# Minibinder design against a Pichiaceae trafficking protein particle complex subunit

The target is a trafficking protein particle complex subunit from Pichiaceae.

Target sequence: MSYYFVILGSTNEPLYELDIGTYRQNGDGSINFPAEINELKQFIANASLDILENVQFKSNQIFFKNIDSFYGYSIDIYLTQGNTKFVILTNCKNYDESIRQFCIEINEIYVKKILSPFYDSNTPIRSKVFDAKVRQLVKKYL

Starting binder sequence: QKKKKEKRKKKKRIRYAKELLKPVEPFLKRRREELKARIASGDDPGTEEEAAFLKSLSRRFKRFKKAVKKLEQ

Co-folded model of the target and the binder:
Amino acid sequence: MSYYFVILGSTNEPLYELDIGTYRQNGDGSINFPAEINELKQFIANASLDILENVQFKSNQIFFKNIDSFYGYSIDIYLTQGNTKFVILTNCKNYDESIRQFCIEINEIYVKKILSPFYDSNTPIRSKVFDAKVRQLVKKYL
Amino acid sequence: QKKKKEKRKKKKRIRYAKELLKPVEPFLKRRREELKARIASGDDPGTEEEAAFLKSLSRRFKRFKKAVKKLEQ
Repeated sequence: MSYYFVILGSTNEPLYELDIGTYRQNGDGSINFPAEINELKQFIANASLDILENVQFKSNQIFFKNIDSFYGYSIDIYLTQGNTKFVILTNCKNYDESIRQFCIEINEIYVKKILSPFYDSNTPIRSKVFDAKVRQLVKKYL
Repeated sequence: QKKKKEKRKKKKRIRYAKELLKPVEPFLKRRREELKARIASGDDPGTEEEAAFLKSLSRRFKRFKKAVKKLEQ
């Protein structure tokens, strides 16, 4: 069981990416995407944004569970400020509330990062501190 | 200034979208050839599922290409 987590900025370019293996659901902590998923996951994540454009203004939702699926993988999207999207691609089942809480707490650290006067908006997040905080939240929820 | 910033954002969006498209067509070509060989050998229970997967991927690829062309206009 694996997760692909990406933060897509206003130009739909990745600001942060992480491949995640889990120990839950009999996992061994390894990242085990099939080769075809691993090769195409960036394309699939970005392509799901076309579906989001069709639905995001029809509701007050900021978390869109399973808005797309591909080859046994589901895509969840969390909307945040500045037309930024958190996208999660996974084959893990019944983890929607954990994924939602992960996104809520990711957003807290993301907002603090982008409010920093030293952060240049819509650029890759290369901070080791940010990465360490994301990985802590991965252990907590995923 | 505002119009120039929006033009740069649009260019970046288009450029990245084109980078994402690059691996898809070679992937489709490679997997279709492999599937053809599997069918010709006459005895692989997964060939129908693989054909459905490749058809679904091809539709998503074509839809995404069309969206990128629209964005370029």

All structures and binding outcomes here are computed predictions, not measurements.

## 1. Lys9Phe and Lys12Glu

In the starting design, the first parent, both lysines lie in helix 1 and rest against the target's Thr11. With Lys9Phe and Lys12Glu, predicted binding is about the same. Phe9 spreads over target Ser10, Thr11 and Asn122, while Glu12 sits near the like-charged target Glu13. Added packing and repulsion may cancel.

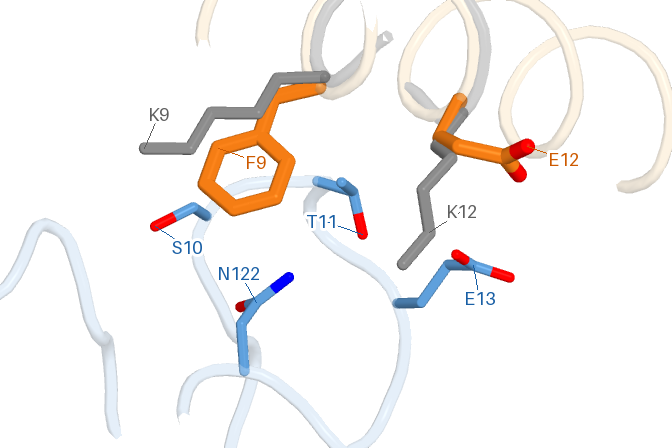
Lys9Phe and Lys12Glu beside target Ser10, Thr11, Glu13 and Asn122, with old side chains gray, new ones orange and target residues blue. The close-ups each come from a single predicted structure, whose polar contacts are dashed; a bond that most other predictions lack is treated as absent in the text.

## 2. Lys12Val, Phe27Pro and Leu57Glu

Besides Lys12, this candidate replaces Phe27, which lies against target Glu36, Glu39 and Leu40, and helix 2's Leu57, which meets target Leu40 and Phe70. It is a far poorer predicted binder and cannot be placed reliably on the target. Proline could disrupt helix 1, and glutamate brings charge to a hydrophobic patch, but their effects are inseparable here.

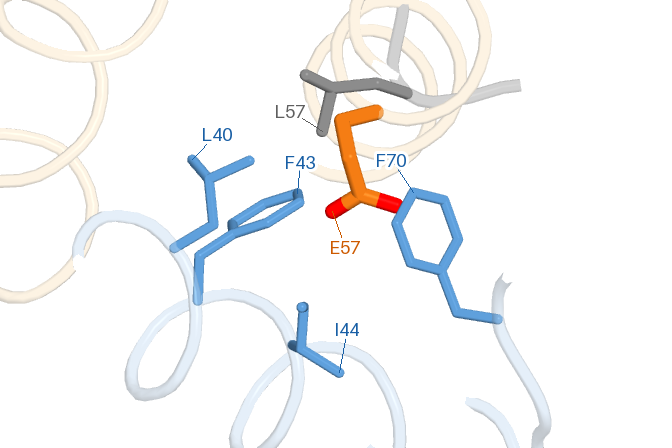
Leu57Glu with target Leu40, Phe43, Ile44 and Phe70.

## 3. Tyr16Phe and Arg63Ala

Binder Tyr16 covers the target loop at Asn12, Glu13 and Pro14, while Arg63 only grazes target Ile51. The pair yields a poorer predicted binder. Phe16 keeps the same neighbours and Ala63 makes no lasting contact. The missing hydroxyl or positive charge may matter, but the contacts do not explain the decline.

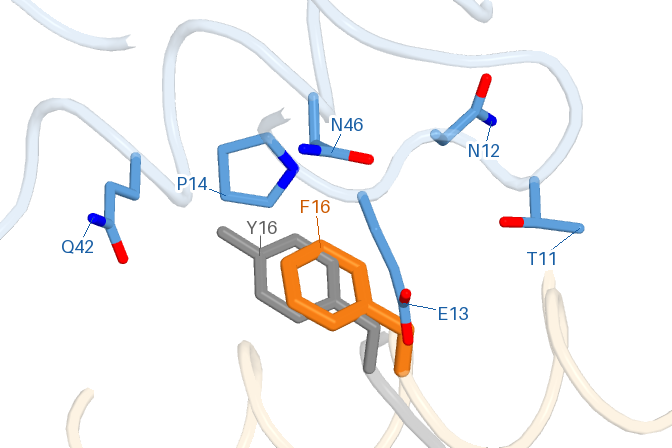
Tyr16Phe with target Asn12, Glu13, Pro14, Gln42 and Asn46.

## 4. Leu20Phe and Arg31Lys

In helix 1, Leu20 nestles against target Gln42, Phe43 and Asn46, and Arg31 forms a salt bridge with target Glu36. This candidate is a poorer predicted binder than the parent. Lys31 preserves the bridge, but Phe20 trades target Phe43 for Pro14, and binder Tyr16 leaves target Asn12. The larger ring may fit less well than leucine.

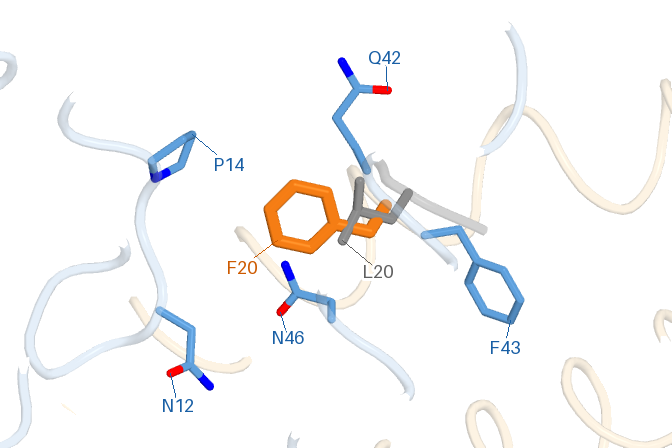
Leu20Phe with target Asn12, Pro14, Gln42, Phe43 and Asn46.

## 5. Tyr16Gln and Phe53Trp

These substitutions replace Tyr16, on the target's Asn12–Pro14 loop, and Phe53, which touches target Glu36, Phe70 and Tyr71 from helix 2. The result is a much poorer predicted binder. Gln16 retains only Glu13, Trp53 loses Glu36, and the binder's lysines leave target Thr11. Removing the ring probably loosens that end of helix 1, though tryptophan's bulk could contribute.

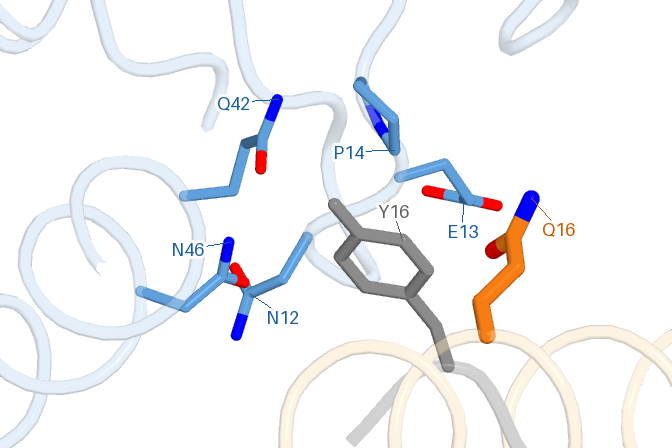
Tyr16Gln with target Asn12, Glu13, Pro14, Gln42 and Asn46.

## 6. Phe27Arg, Arg63Val and Phe64Leu

Phe27 sits on target Glu36, Glu39 and Leu40, Arg63 brushes target Ile51, and Phe64 lies over target Phe43, Asn46 and Ala47. Changing all three leaves an equivalent predicted binder. Arg27 pairs with both glutamates, although binder Arg30 loses its bridge to Glu39. Val63 meets target Asp50, and Leu64 keeps only Phe43. Charge pairing may compensate for lost packing.

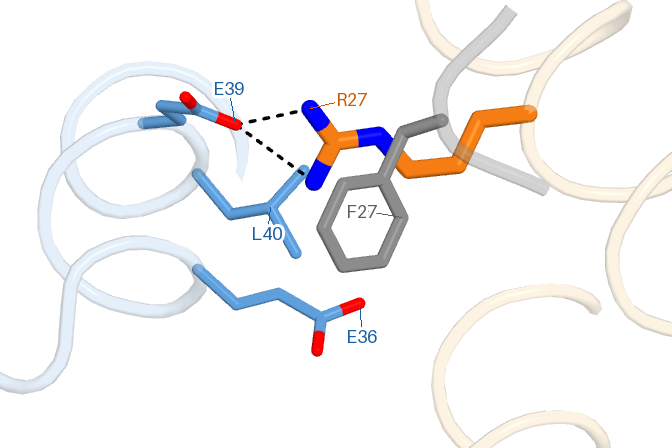
Phe27Arg with target Glu36, Glu39 and Leu40.

## 7. Glu50Asp and Arg63Gln

Both original residues are marginal, Glu50 skimming target Tyr71 and Arg63 target Ile51. Predicted binding is essentially unchanged. Asp50 lies near the like-charged target Glu36, and Gln63 has no persistent partner. Neither position seems to contribute much in this parent.

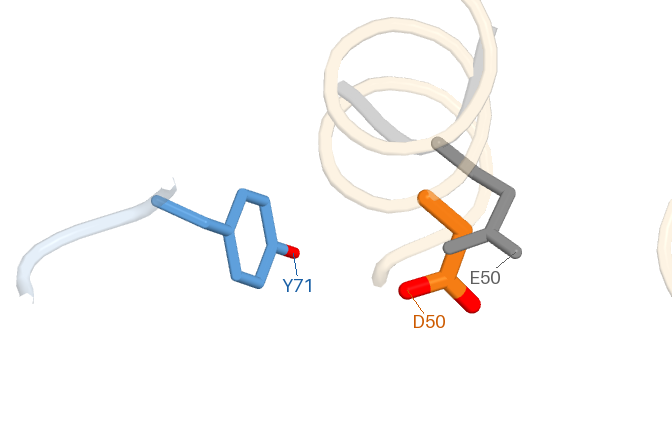
Glu50Asp with target Tyr71.

## 8. Lys12Arg and Arg60Lys

Lys12 rests on target Thr11. Arg60, in helix 2, pairs with target Asp68, hydrogen-bonds to the Ser69 backbone and leans on Phe70. The candidate is a better predicted binder and becomes the parent, carrying both substitutions forward. Arg12 adds a salt bridge to target Glu13, while Lys60 keeps arginine's partners and also reaches target Phe43. Either addition could explain the gain.

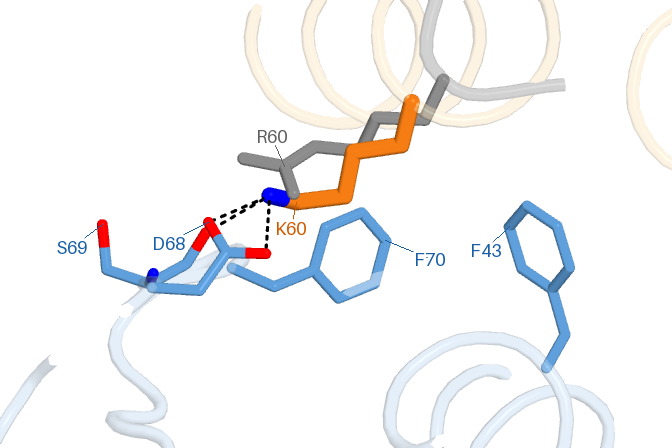
Arg60Lys with target Phe43, Asp68, Ser69 and Phe70.

## 9. Phe53Leu, Ser56Ala and Phe64Lys

All three sites are in helix 2. Phe53 contacts target Glu36, Phe70 and Tyr71, Ser56 has no regular partner, and Phe64 covers target Phe43, Asn46 and Ala47. Together the substitutions make a better predicted binder, and all pass into the new parent.

Lys64 still touches Phe43 but also hydrogen-bonds to Asn46 and pairs with target Asp50, as suits a hydrocarbon chain with a charged tip. Leu53 keeps Phe70 and Tyr71, and Ala56, though without a steady contact, may stabilize the helix. Farther away, binder Lys5 and Lys9 pair with target Asp120, and Lys9 bonds to the Ser121 backbone, while Arg12 loses its bridge. The binder may be seated slightly differently, and no substitution can take sole credit.

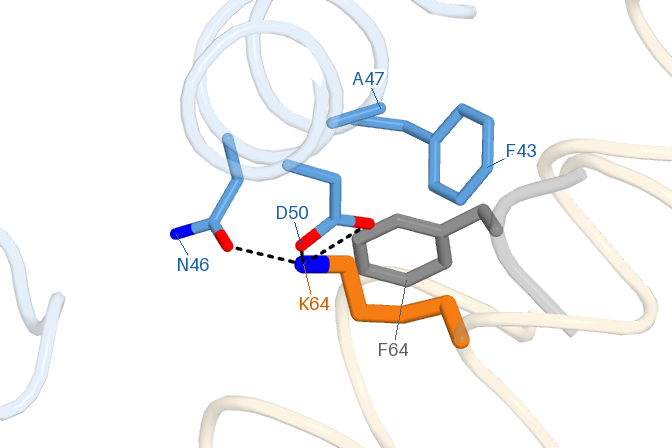
Phe64Lys with target Phe43, Asn46, Ala47 and Asp50.

## 10. Gly46Arg, Ala52Arg and Leu53Phe

Gly46, in the binder's loop, and Ala52 make no consistent target contact, while Leu53 lies on target Phe70 and Tyr71. Here a poorer predicted binder results. Neither arginine finds a partner. Phe53 regains target Glu36, but the links to target Asp120 and Ser121 disappear. The ring may alter the seating, although losing the loop glycine could also matter.

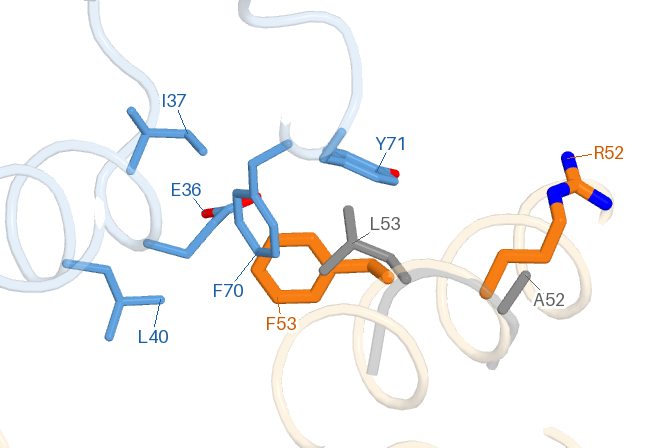
Leu53Phe and Ala52Arg with target Glu36, Leu40, Phe70 and Tyr71, the old binder superimposed on the new pose.

## 11. Arg13Asn, Tyr16Arg and Leu20Gln

Along helix 1, Arg13 touches target Thr11 and Glu13, Tyr16 covers Glu13 and Pro14, and Leu20 meets Gln42, Phe43 and Asn46. Replacing them gives a far poorer predicted binder. Asn13 hardly reaches Thr11, Arg16 loses Pro14, and Gln20 holds only Asn46. Its new hydrogen bond there apparently cannot replace the lost packing.

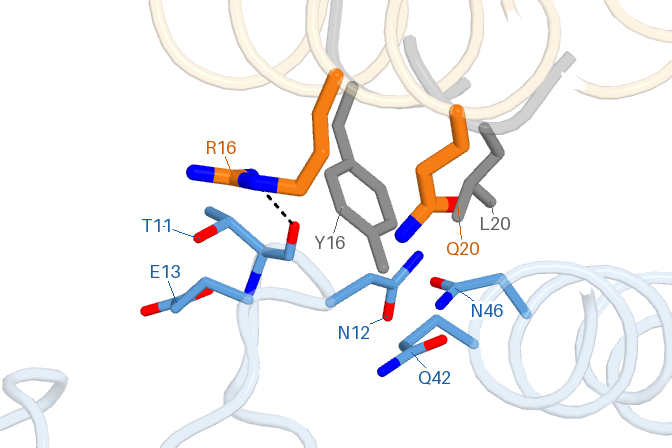
Tyr16Arg and Leu20Gln with target Thr11, Asn12, Glu13, Gln42 and Asn46, the old binder overlaid on the new pose.

## 12. Tyr16Lys, Arg31Tyr and Lys64Asp

In the parent, Tyr16 lies on target Glu13 and Pro14, Arg31 engages target Glu36 and Tyr71, and Lys64 contacts target Phe43, Asn46 and Asp50. This candidate is a much poorer predicted binder. The pose moves and Lys16 merely brushes target Thr11. Tyr31 touches target Ala35, Glu36 and Glu39 without a salt bridge, and Asp64 approaches target Asp68. Lost packing and mismatched charge probably both contribute.

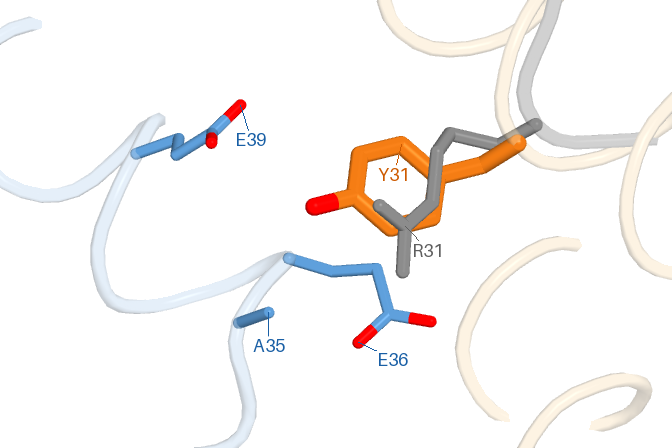
Arg31Tyr with target Ala35, Glu36 and Glu39, the old binder superimposed on the new pose.

## 13. Arg13Gln and Leu53Phe

Arg13 rests on target Thr11 and Glu13, and Leu53 on target Phe70 and Tyr71. The combination is a poorer predicted binder. Gln13 keeps only Thr11, and Phe53 again reaches target Glu36 while the Asp120 and Ser121 links vanish. The resemblance to candidate 10 casts suspicion on phenylalanine.

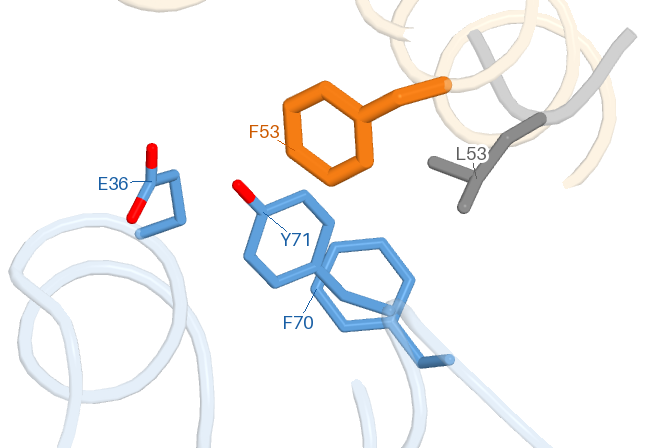
Leu53Phe with target Glu36, Phe70 and Tyr71.

## 14. Arg13Gln and Arg32Thr

Arg13, on target Thr11 and Glu13, now changes alongside Arg32, which has no stable target contact. Predicted binding stays level with the parent. Gln13 touches Thr11 and makes a backbone hydrogen bond with Glu13, although binder Lys9 loses its bridge to target Asp120. Glutamine thus appears tolerated, further implicating Phe53 in candidate 13.

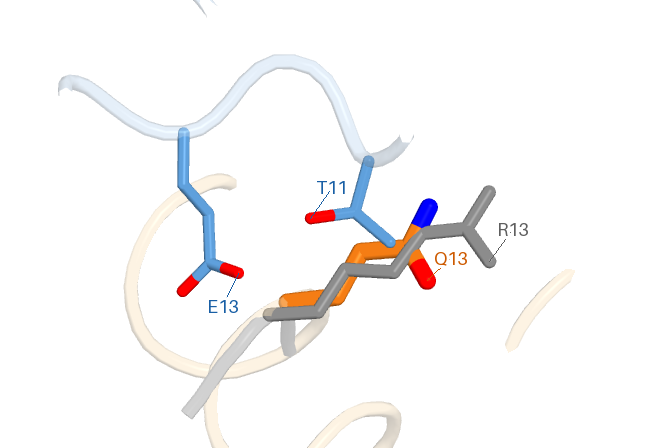
Arg13Gln with target Thr11 and Glu13.

## 15. Arg31Glu and Glu50Thr

Arg31 pairs with target Glu36 and leans on Tyr71, to which binder Glu50 hydrogen-bonds in this parent. These substitutions produce a poorer predicted binder. Glu31 faces Glu36 with the same charge, Thr50 scarcely reaches Tyr71, and the target Asp120 and Ser121 links are lost. Repulsion is a likely cause, perhaps compounded by the missing hydrogen bond.

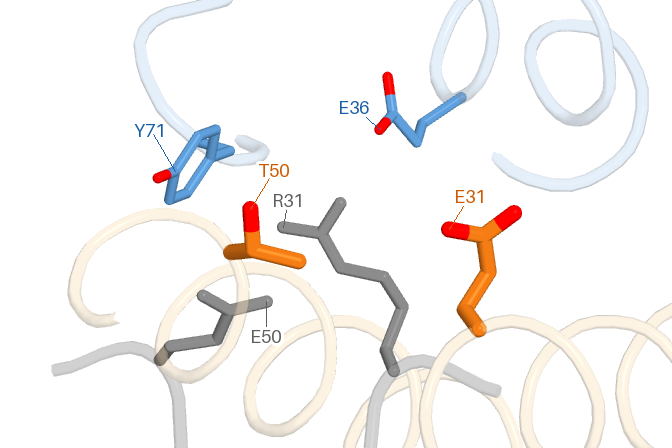
Arg31Glu and Glu50Thr with target Glu36 and Tyr71.

## 16. Arg13Ser, Leu57Val and Arg63His

Arg13 contacts target Thr11 and Glu13, Leu57 spans target Leu40, Phe43 and Phe70, and Arg63 now pairs with target Asp50. The candidate is a poorer predicted binder. Ser13 only grazes its neighbours, Val57 retains just Phe70, and His63 touches Asp50 without a salt bridge. The shorter side chains probably lack the necessary reach.

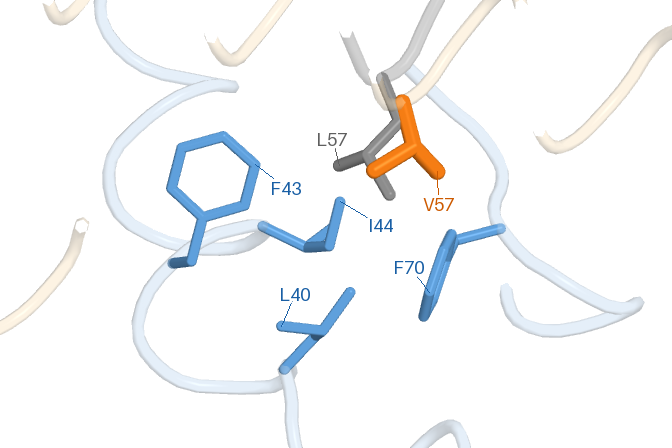
Leu57Val with target Leu40, Phe43, Ile44 and Phe70.

## What the predictions favor

Candidate 9 is the best design and a far better predicted binder than the start, with a confidently modelled interface. It carries Lys12Arg, Phe53Leu, Ser56Ala, Arg60Lys and Phe64Lys.

Final sequence: QKKKKEKRKKKRRIRYAKELLKPVEPFLKRRREELKARIASGDDPGTEEEAALLKALSRKFKRKKKAVKKLEQ

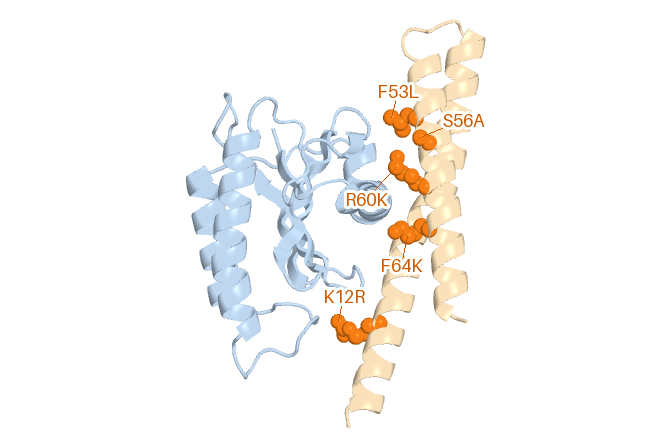
The final complex, with the target pale blue, the binder pale orange and side chains that differ from the start as orange spheres.

The predictions favor a hydrophobic centre over target Leu40, Phe43, Phe70 and Tyr71, supplied by binder Leu20, Pro23, Val24, Phe27, Leu53 and Leu57. Leucine appears to suit 20, 53 and 57, while arginine is tolerated at 27 in one combination. Binder Tyr16 covers target Glu13 and Pro14, and every candidate replacing it is a poorer predicted binder, though each has other substitutions.

Around this centre, the models favor long, positive side chains facing the target's acids: binder Lys5 and Lys9 at Asp120, Arg30 at Glu39, Arg31 at Glu36, Lys60 at Asp68, and Arg63 and Lys64 at Asp50. Position 13 accepts arginine or glutamine.

Because substitutions come in groups, the cautions are inferences. The predictions argue against acids at binder positions 31, 57 and 64, proline at 27, larger aromatics at 20 and 53, shorter side chains at 13 and 57, and flexible polar replacements for Tyr16 or Leu20.